How does a protein grip a helical surface crowded with negative charge? The site here, on a TetR C-terminal domain-containing protein from Hyphomicrobiales, is rich in glutamate and aspartate, with arginines and hydrophobic side chains mixed in. Any partner has to compensate these charged groups for the water it displaces.

The target sequence: MSEKALLLEARLATLEYMLQRLYMITYASNKTPEETIRAAHSAILEKRRTERWPTKDPAQAALASGAFEDSFAEFLSGLELMLEDQGLLKK

The starting binder, a nanobody: QVQLVESGGGLVQAGGSLRLSCAASGFTLRRYKTAWYRQAPGKEREWVAAIYRVDGYTRYADSVKGRFTISRDNAKNTVYLQMNSLKPEDTAVYYCNVIGSYGRLETDEYWGQGTQVTVSA

This is the structural model for those sequences.
């Protein structure tokens, strides 16, 4: 991985962490029930499974759609781990 | 000491089944994304399936959907790949991959040594 690519990944990880933290604070402030949190996250992920990237190149469409779904799964699973660590989701 | 140990590979006839295991020590798999990759002779390593942190959302490559199932047993700190309806094109070395770490940085990435799966016609 190039040095520039590493720095970009570090910035993206920082933004994802800060957004996850914002979701956690929001759920805590609203006293959002665990069931509601899990249902919302499941719905987001299911929507990504059915979406297709609009392009003429099937290989590019498959790659982009997979990367998009993976990114949402990583973000939401990281958020759920943070919520568990803070006692807002049961392990 | 961090370690991943794959097992369950072997020789099987087309249409058969195998279950691969990836047992971890030194860290808790539930806190990490775990994936299976495979590499056939003369081909690039390709992603097969993934299970994500916590309650384990799963994803599969199109070539294995409906035939393969990834799962995690948290009590045993082990991830499985159940492979059904095996085809000769599934022949490959299968690797367990754990991407740890904060965010999407891959500096805390671990690989097993691989287990051979051979599917005869």

Residues are numbered sequentially along each chain, without an antibody numbering scheme. Every structure and outcome here is a computed prediction, and no binding was measured. Each variant is made from the current lead, the best design so far, and compared with it. All swaps are in the binder.

What does Tyr57→His do? This CDR2 tyrosine lies against the target's Leu45, Arg49, Glu69 and Ala73, hydrogen bonding to Arg49 and Glu69. Predicted affinity is lower, so the starting design stays. Histidine keeps the hydrogen bonds but loses Ala73, and the pose shifts, perhaps because the shorter side chain fits differently.

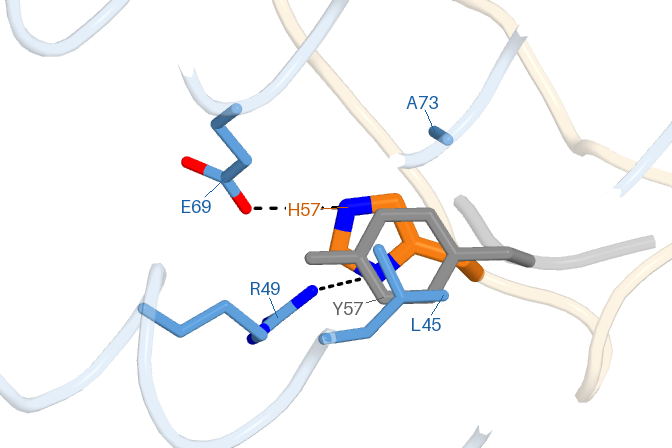
Tyr57→His beside target Leu45, Arg49, Glu69 and Ala73, with the old side chain gray, the new one orange and target residues blue. Only one of the repeated predictions is pictured each time, with dashes for its possible hydrogen bonds; some don't hold up in repeat predictions, and the text doesn't count them.

How does Arg53→Lys fare? The CDR2 arginine forms a salt bridge with target Glu74 and hydrogen bonds to its backbone and to Ser77. The calculation favors the swap, and it enters the lead. Lysine merely rests against Ser77, so the contacts don't explain the gain.

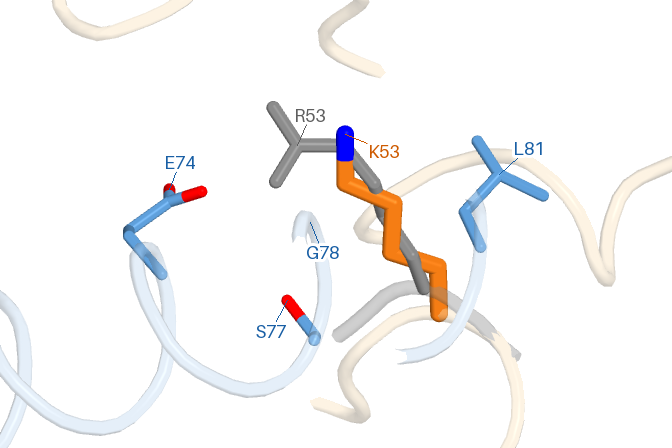
Arg53→Lys with target Glu74, Ser77 and Leu81.

What about Asp55→Glu, also in CDR2? The aspartate pairs with target Arg38 while sitting against the like-charged Glu80. The predicted effect is positive, and this becomes the current lead. Glutamate keeps the salt bridge and now lies along Arg38, probably thanks to its extra methylene, though Glu80 is still close. Binder Lys53 also picks up target Glu74 and Leu81.

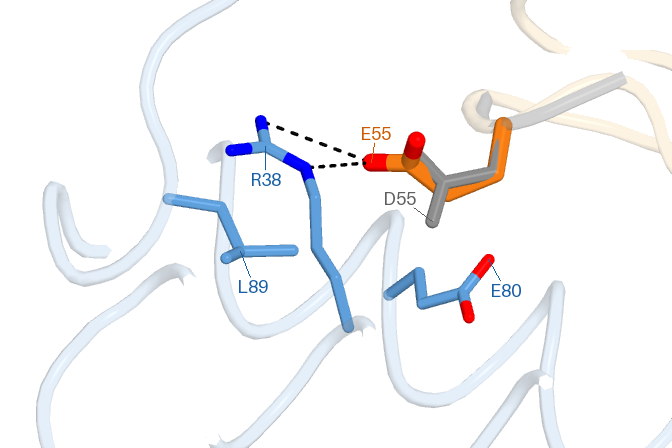
Asp55→Glu with target Arg38, Glu80 and Leu89.

Where does Tyr57→Leu take the design? In the current lead, the tyrosine hydrogen bonds to the target's Leu45 backbone as well as Arg49 and Glu69. Predicted affinity is much lower. Leucine touches only Leu45 and Ala73, and having no polar tip, it cannot replace those bonds.

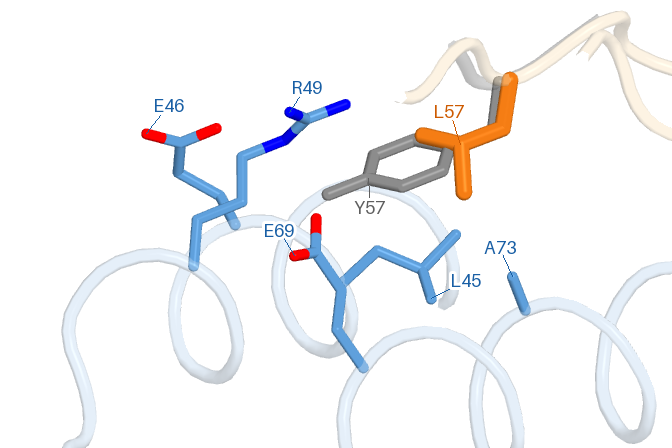
Tyr57→Leu with target Leu45, Arg49, Glu69 and Ala73.

What happens with Arg59→Lys and Leu105→Phe together? Arg59, in CDR2, bridges target Glu69 and Asp70 and hydrogen bonds to the Gly66 backbone, while Leu105, in CDR3, touches target Glu9. The calculation strongly disfavors the pair. Lysine keeps the backbone bond but loses the salt bridges, and phenylalanine only grazes target Leu6. Either swap could contribute.

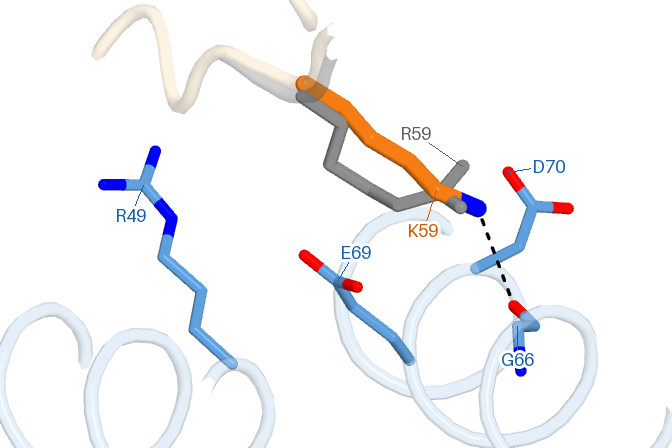
Arg59→Lys with target Gly66, Glu69 and Asp70.

And Leu105→Phe alone, at that contact with target Glu9? The predicted effect is negative. The ring meets target Leu6 and Glu9, but binder Glu55 loses its hold on target Arg38. The milder decline suggests that Lys59 added to the previous loss, perhaps because lysine cannot span neighboring carboxylates as arginine's broad tip does.

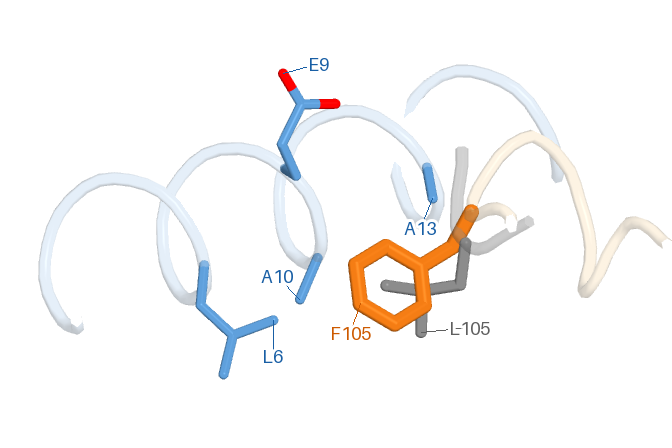
Leu105→Phe with target Leu6, Glu9 and Ala10.

How does CDR1 respond to Arg30→Lys? The arginine starts out in a salt bridge with target Glu84 and in contact with Lys91. Predicted affinity falls sharply. Lysine keeps that bridge and touches Leu81, but binder Lys33 and Glu55 lose their bridges to target Glu74 and Arg38. The cost may therefore be spread across the interface.

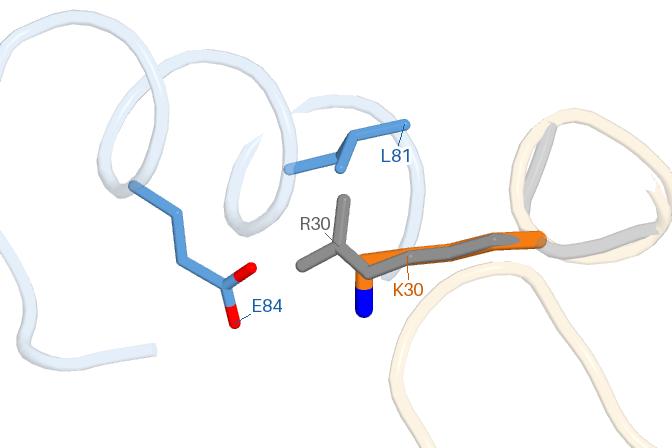
Arg30→Lys with target Leu81 and Glu84, the old binder laid onto the new pose.

What does Lys53→Asn bring? The lysine now pairs with target Glu74 and lies against Ser77 and Leu81. The calculation disfavors this variant. Asparagine hydrogen bonds to Ser77 but gives up the salt bridge. Charge probably helps here, although it cannot explain lysine's edge over arginine.

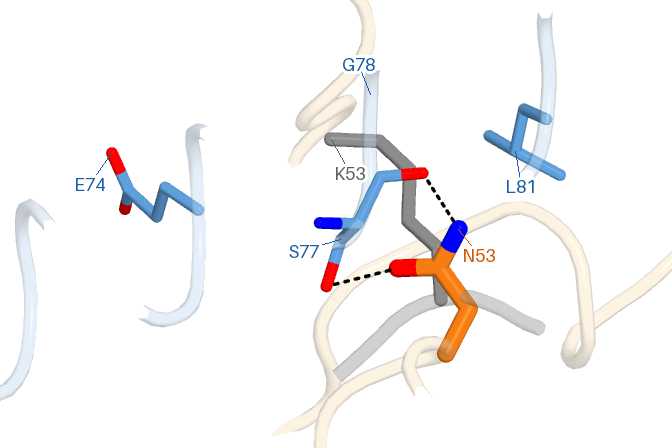
Lys53→Asn with target Glu74, Ser77 and Leu81.

What comes of combining Glu55→Arg with Arg104→Tyr? Glu55 sits between target Arg38 and Glu80, and CDR3's Arg104 touches target Leu12 and pairs with Glu16. Predicted affinity is lower. Arg55 bridges to Glu80 and hydrogen bonds to target Ser42 and the Arg38 backbone, while Tyr104 meets target Tyr17 with no salt bridge. This variant cannot separate their effects.

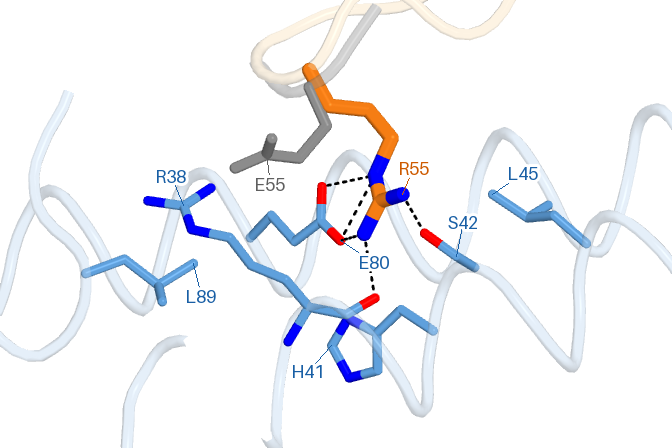
Glu55→Arg with target Arg38, Ser42 and Glu80.

What is the effect of Tyr52→Leu? This CDR2 ring lies over target Asp70, Ala73 and Glu74, hydrogen bonding to Asp70. The predicted effect is strongly negative. Leucine touches Ala73, Glu74 and Ser77 but loses Asp70, and binder Lys33 and Lys53 each lose a salt bridge. The tyrosine may help keep these charges aligned.

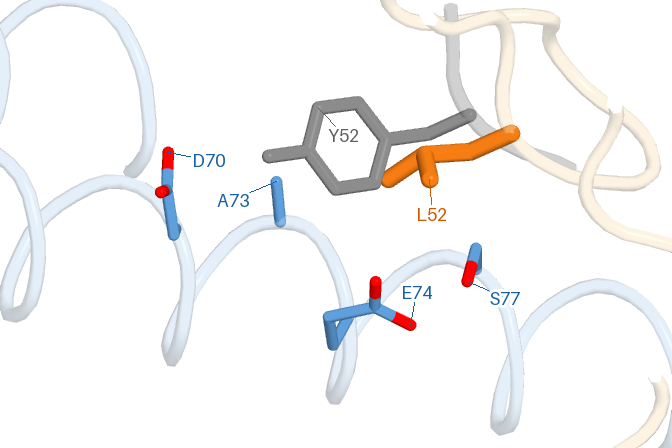
Tyr52→Leu with target Asp70, Ala73, Glu74 and Ser77.

How does the interface take Arg59→Gly? This is the arginine engaging target Gly66, Glu69 and Asp70. Predicted affinity is far lower. Glycine makes no lasting contact, and binder Tyr57 moves from target Arg49 toward Ser77 and Glu80. Arg59 seems to hold this stretch of CDR2 in place.

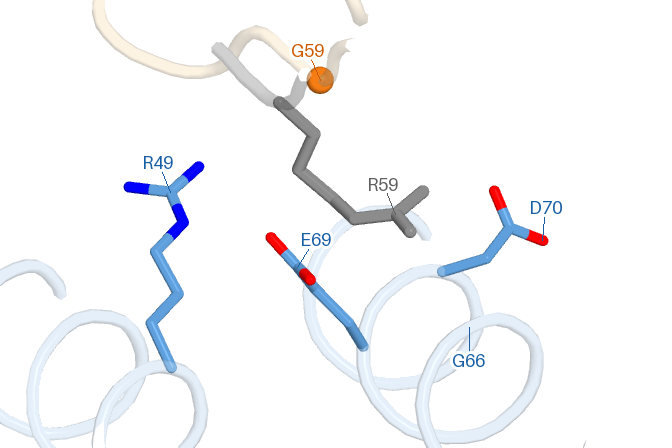
Arg59→Gly with target Gly66, Glu69 and Asp70.

What follows from Gly103→Ile? The CDR3 glycine just brushes target Ala13 and Glu16. The swap is disfavored by the calculation. Isoleucine still only skims Ala13, so it adds little contact and may restrict the loop's backbone.

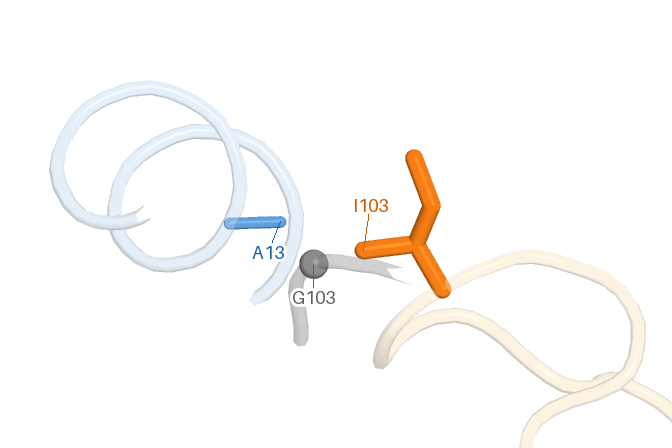
Gly103→Ile with target Ala13.

What if Tyr57→Leu comes with Tyr102→Phe? Tyr57 has its hydrogen bonds to target Leu45, Arg49 and Glu69, whereas CDR3's Tyr102 makes only glancing contact with target Tyr17. The calculation disfavors this heavily. Phe102 settles against Tyr17, but Leu57 retains only Leu45. Since Leu57 alone gave a large predicted loss, it is the likely main cause.

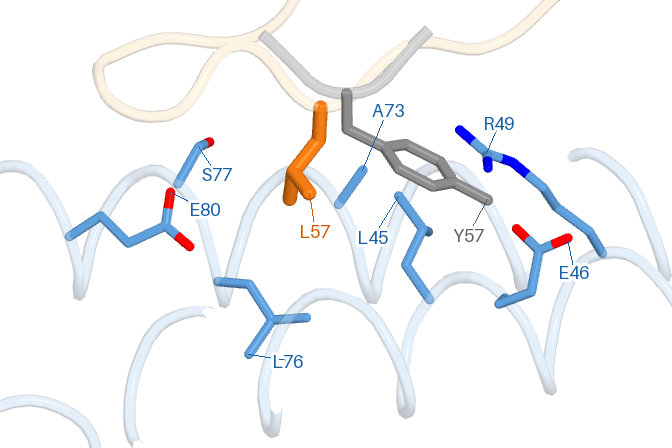
Tyr57→Leu with target Leu45, Arg49 and Ala73.

How does Val54→Lys play out? The CDR2 valine nestles against target Glu80 and Leu81. Predicted affinity drops steeply. Lysine gains a salt bridge to target Glu84 but leaves Leu81, as does binder Lys53. Even on an acidic surface, a new ion pair apparently need not repay lost hydrophobic contact.

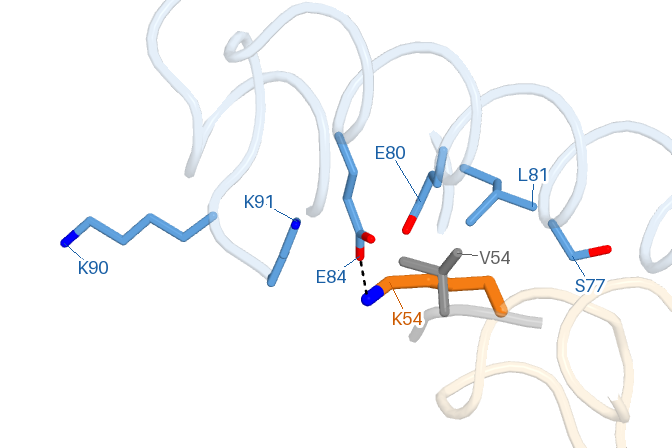
Val54→Lys with target Glu80, Leu81 and Glu84.

What does Arg104→Tyr do by itself? The arginine lies by target Leu12 and pairs with Glu16. The predicted effect is negative. Tyrosine only grazes target Glu9, suggesting that the charge is useful. This swap could account for the earlier decline alongside Glu55→Arg, leaving Arg55's own effect open.

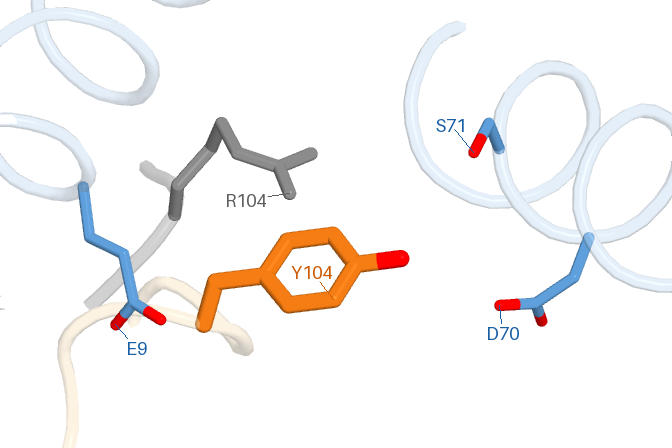
Arg104→Tyr with target Glu9, Asp70 and Ser71, the old binder laid onto the new pose.

How about Tyr57→Phe with Glu106→Phe? Tyr57 bonds to target Leu45, Arg49 and Glu69, while CDR3's Glu106 has no stable target contact. Predicted affinity is much lower. Phe57 touches only Leu45, and Phe106 stays clear of the target. The missing hydroxyl is the likely cause, consistent with the leucine variants, though neither swap is isolated.

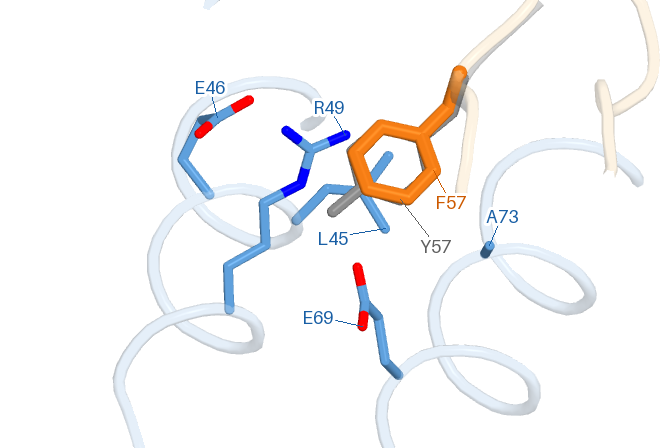
Tyr57→Phe with target Leu45, Arg49 and Glu69.

What results from Glu55→Phe with Glu106→Val? Glu55 pairs with target Arg38 next to the like-charged Glu80, and Glu106 makes no consistent contact. The calculation favors this variant, which becomes the current lead. Phe55 lies against target Ile37, Arg38, Glu80 and Leu89, and its backbone hydrogen bonds to Glu80. Val106 remains off the target, while binder Arg104 pairs with target Asp70. The ring's hydrophobic contacts may help, but both swaps remove negative charge facing an acidic partner, so neither can take sole credit.

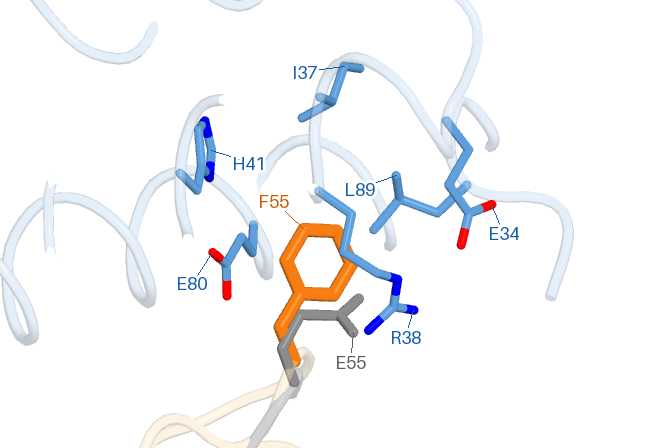
Glu55→Phe with target Ile37, Arg38, Glu80 and Leu89.

And what of Phe55→Thr with Arg104→Leu? The ring occupies the patch around target Ile37 and Leu89, and the arginine pairs with target Asp70. Predicted affinity is lower, so the lead stands. Threonine hydrogen bonds to target Ser77 and touches Glu80 but leaves the hydrophobic patch, and Leu104 has no persistent contact. Both losses may matter.

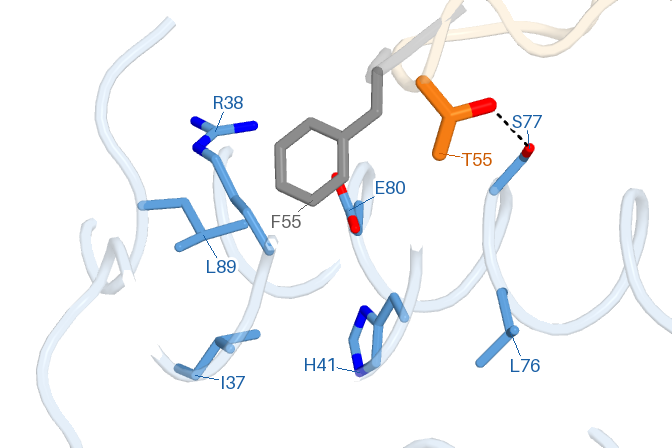
Phe55→Thr with target Ile37, Ser77, Glu80 and Leu89.

The best design overall carries Arg53→Lys, Glu106→Val and Phe55, reached from aspartate by way of glutamate. The calculation favors it strongly over the start and models its interface with confidence.

Its sequence: QVQLVESGGGLVQAGGSLRLSCAASGFTLRRYKTAWYRQAPGKEREWVAAIYKVFGYTRYADSVKGRFTISRDNAKNTVYLQMNSLKPEDTAVYYCNVIGSYGRLVTDEYWGQGTQVTVSA

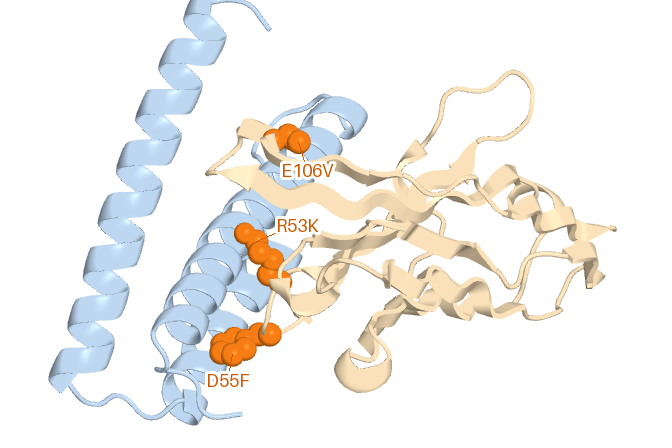
The final complex, with the target pale blue, the binder pale orange and the side chains that differ from the start as orange spheres.

For this target, the predictions favor an interface centered on CDR2. Binder positions 52 and 57 prefer tyrosine, whose ring lies on the helices while its hydroxyl can bond to polar groups: target Asp70 for Tyr52, and Arg49 and Glu69 for Tyr57. Position 59 prefers arginine across target Glu69 and Asp70. Lysine does best of the residues tried at 53, and compact valine suits 54 beside target Leu81. Phenylalanine at 55 covers the target's Ile37 and Leu89 patch, though its predicted gain came together with Val106.

Around that core, the predictions favor keeping the binder's Arg30 against target Glu84 and Arg104 within reach of the target's acids. Binder Lys33 and Arg31, never varied, add salt bridges to target Asp70, Glu74 and Asp85. The changes to avoid, by the calculation, are removing those tyrosines' hydrogen bonds, treating lysine and arginine as interchangeable, trading Val54's hydrophobic contact for a charge, and adding bulk at binder positions 103 or 105.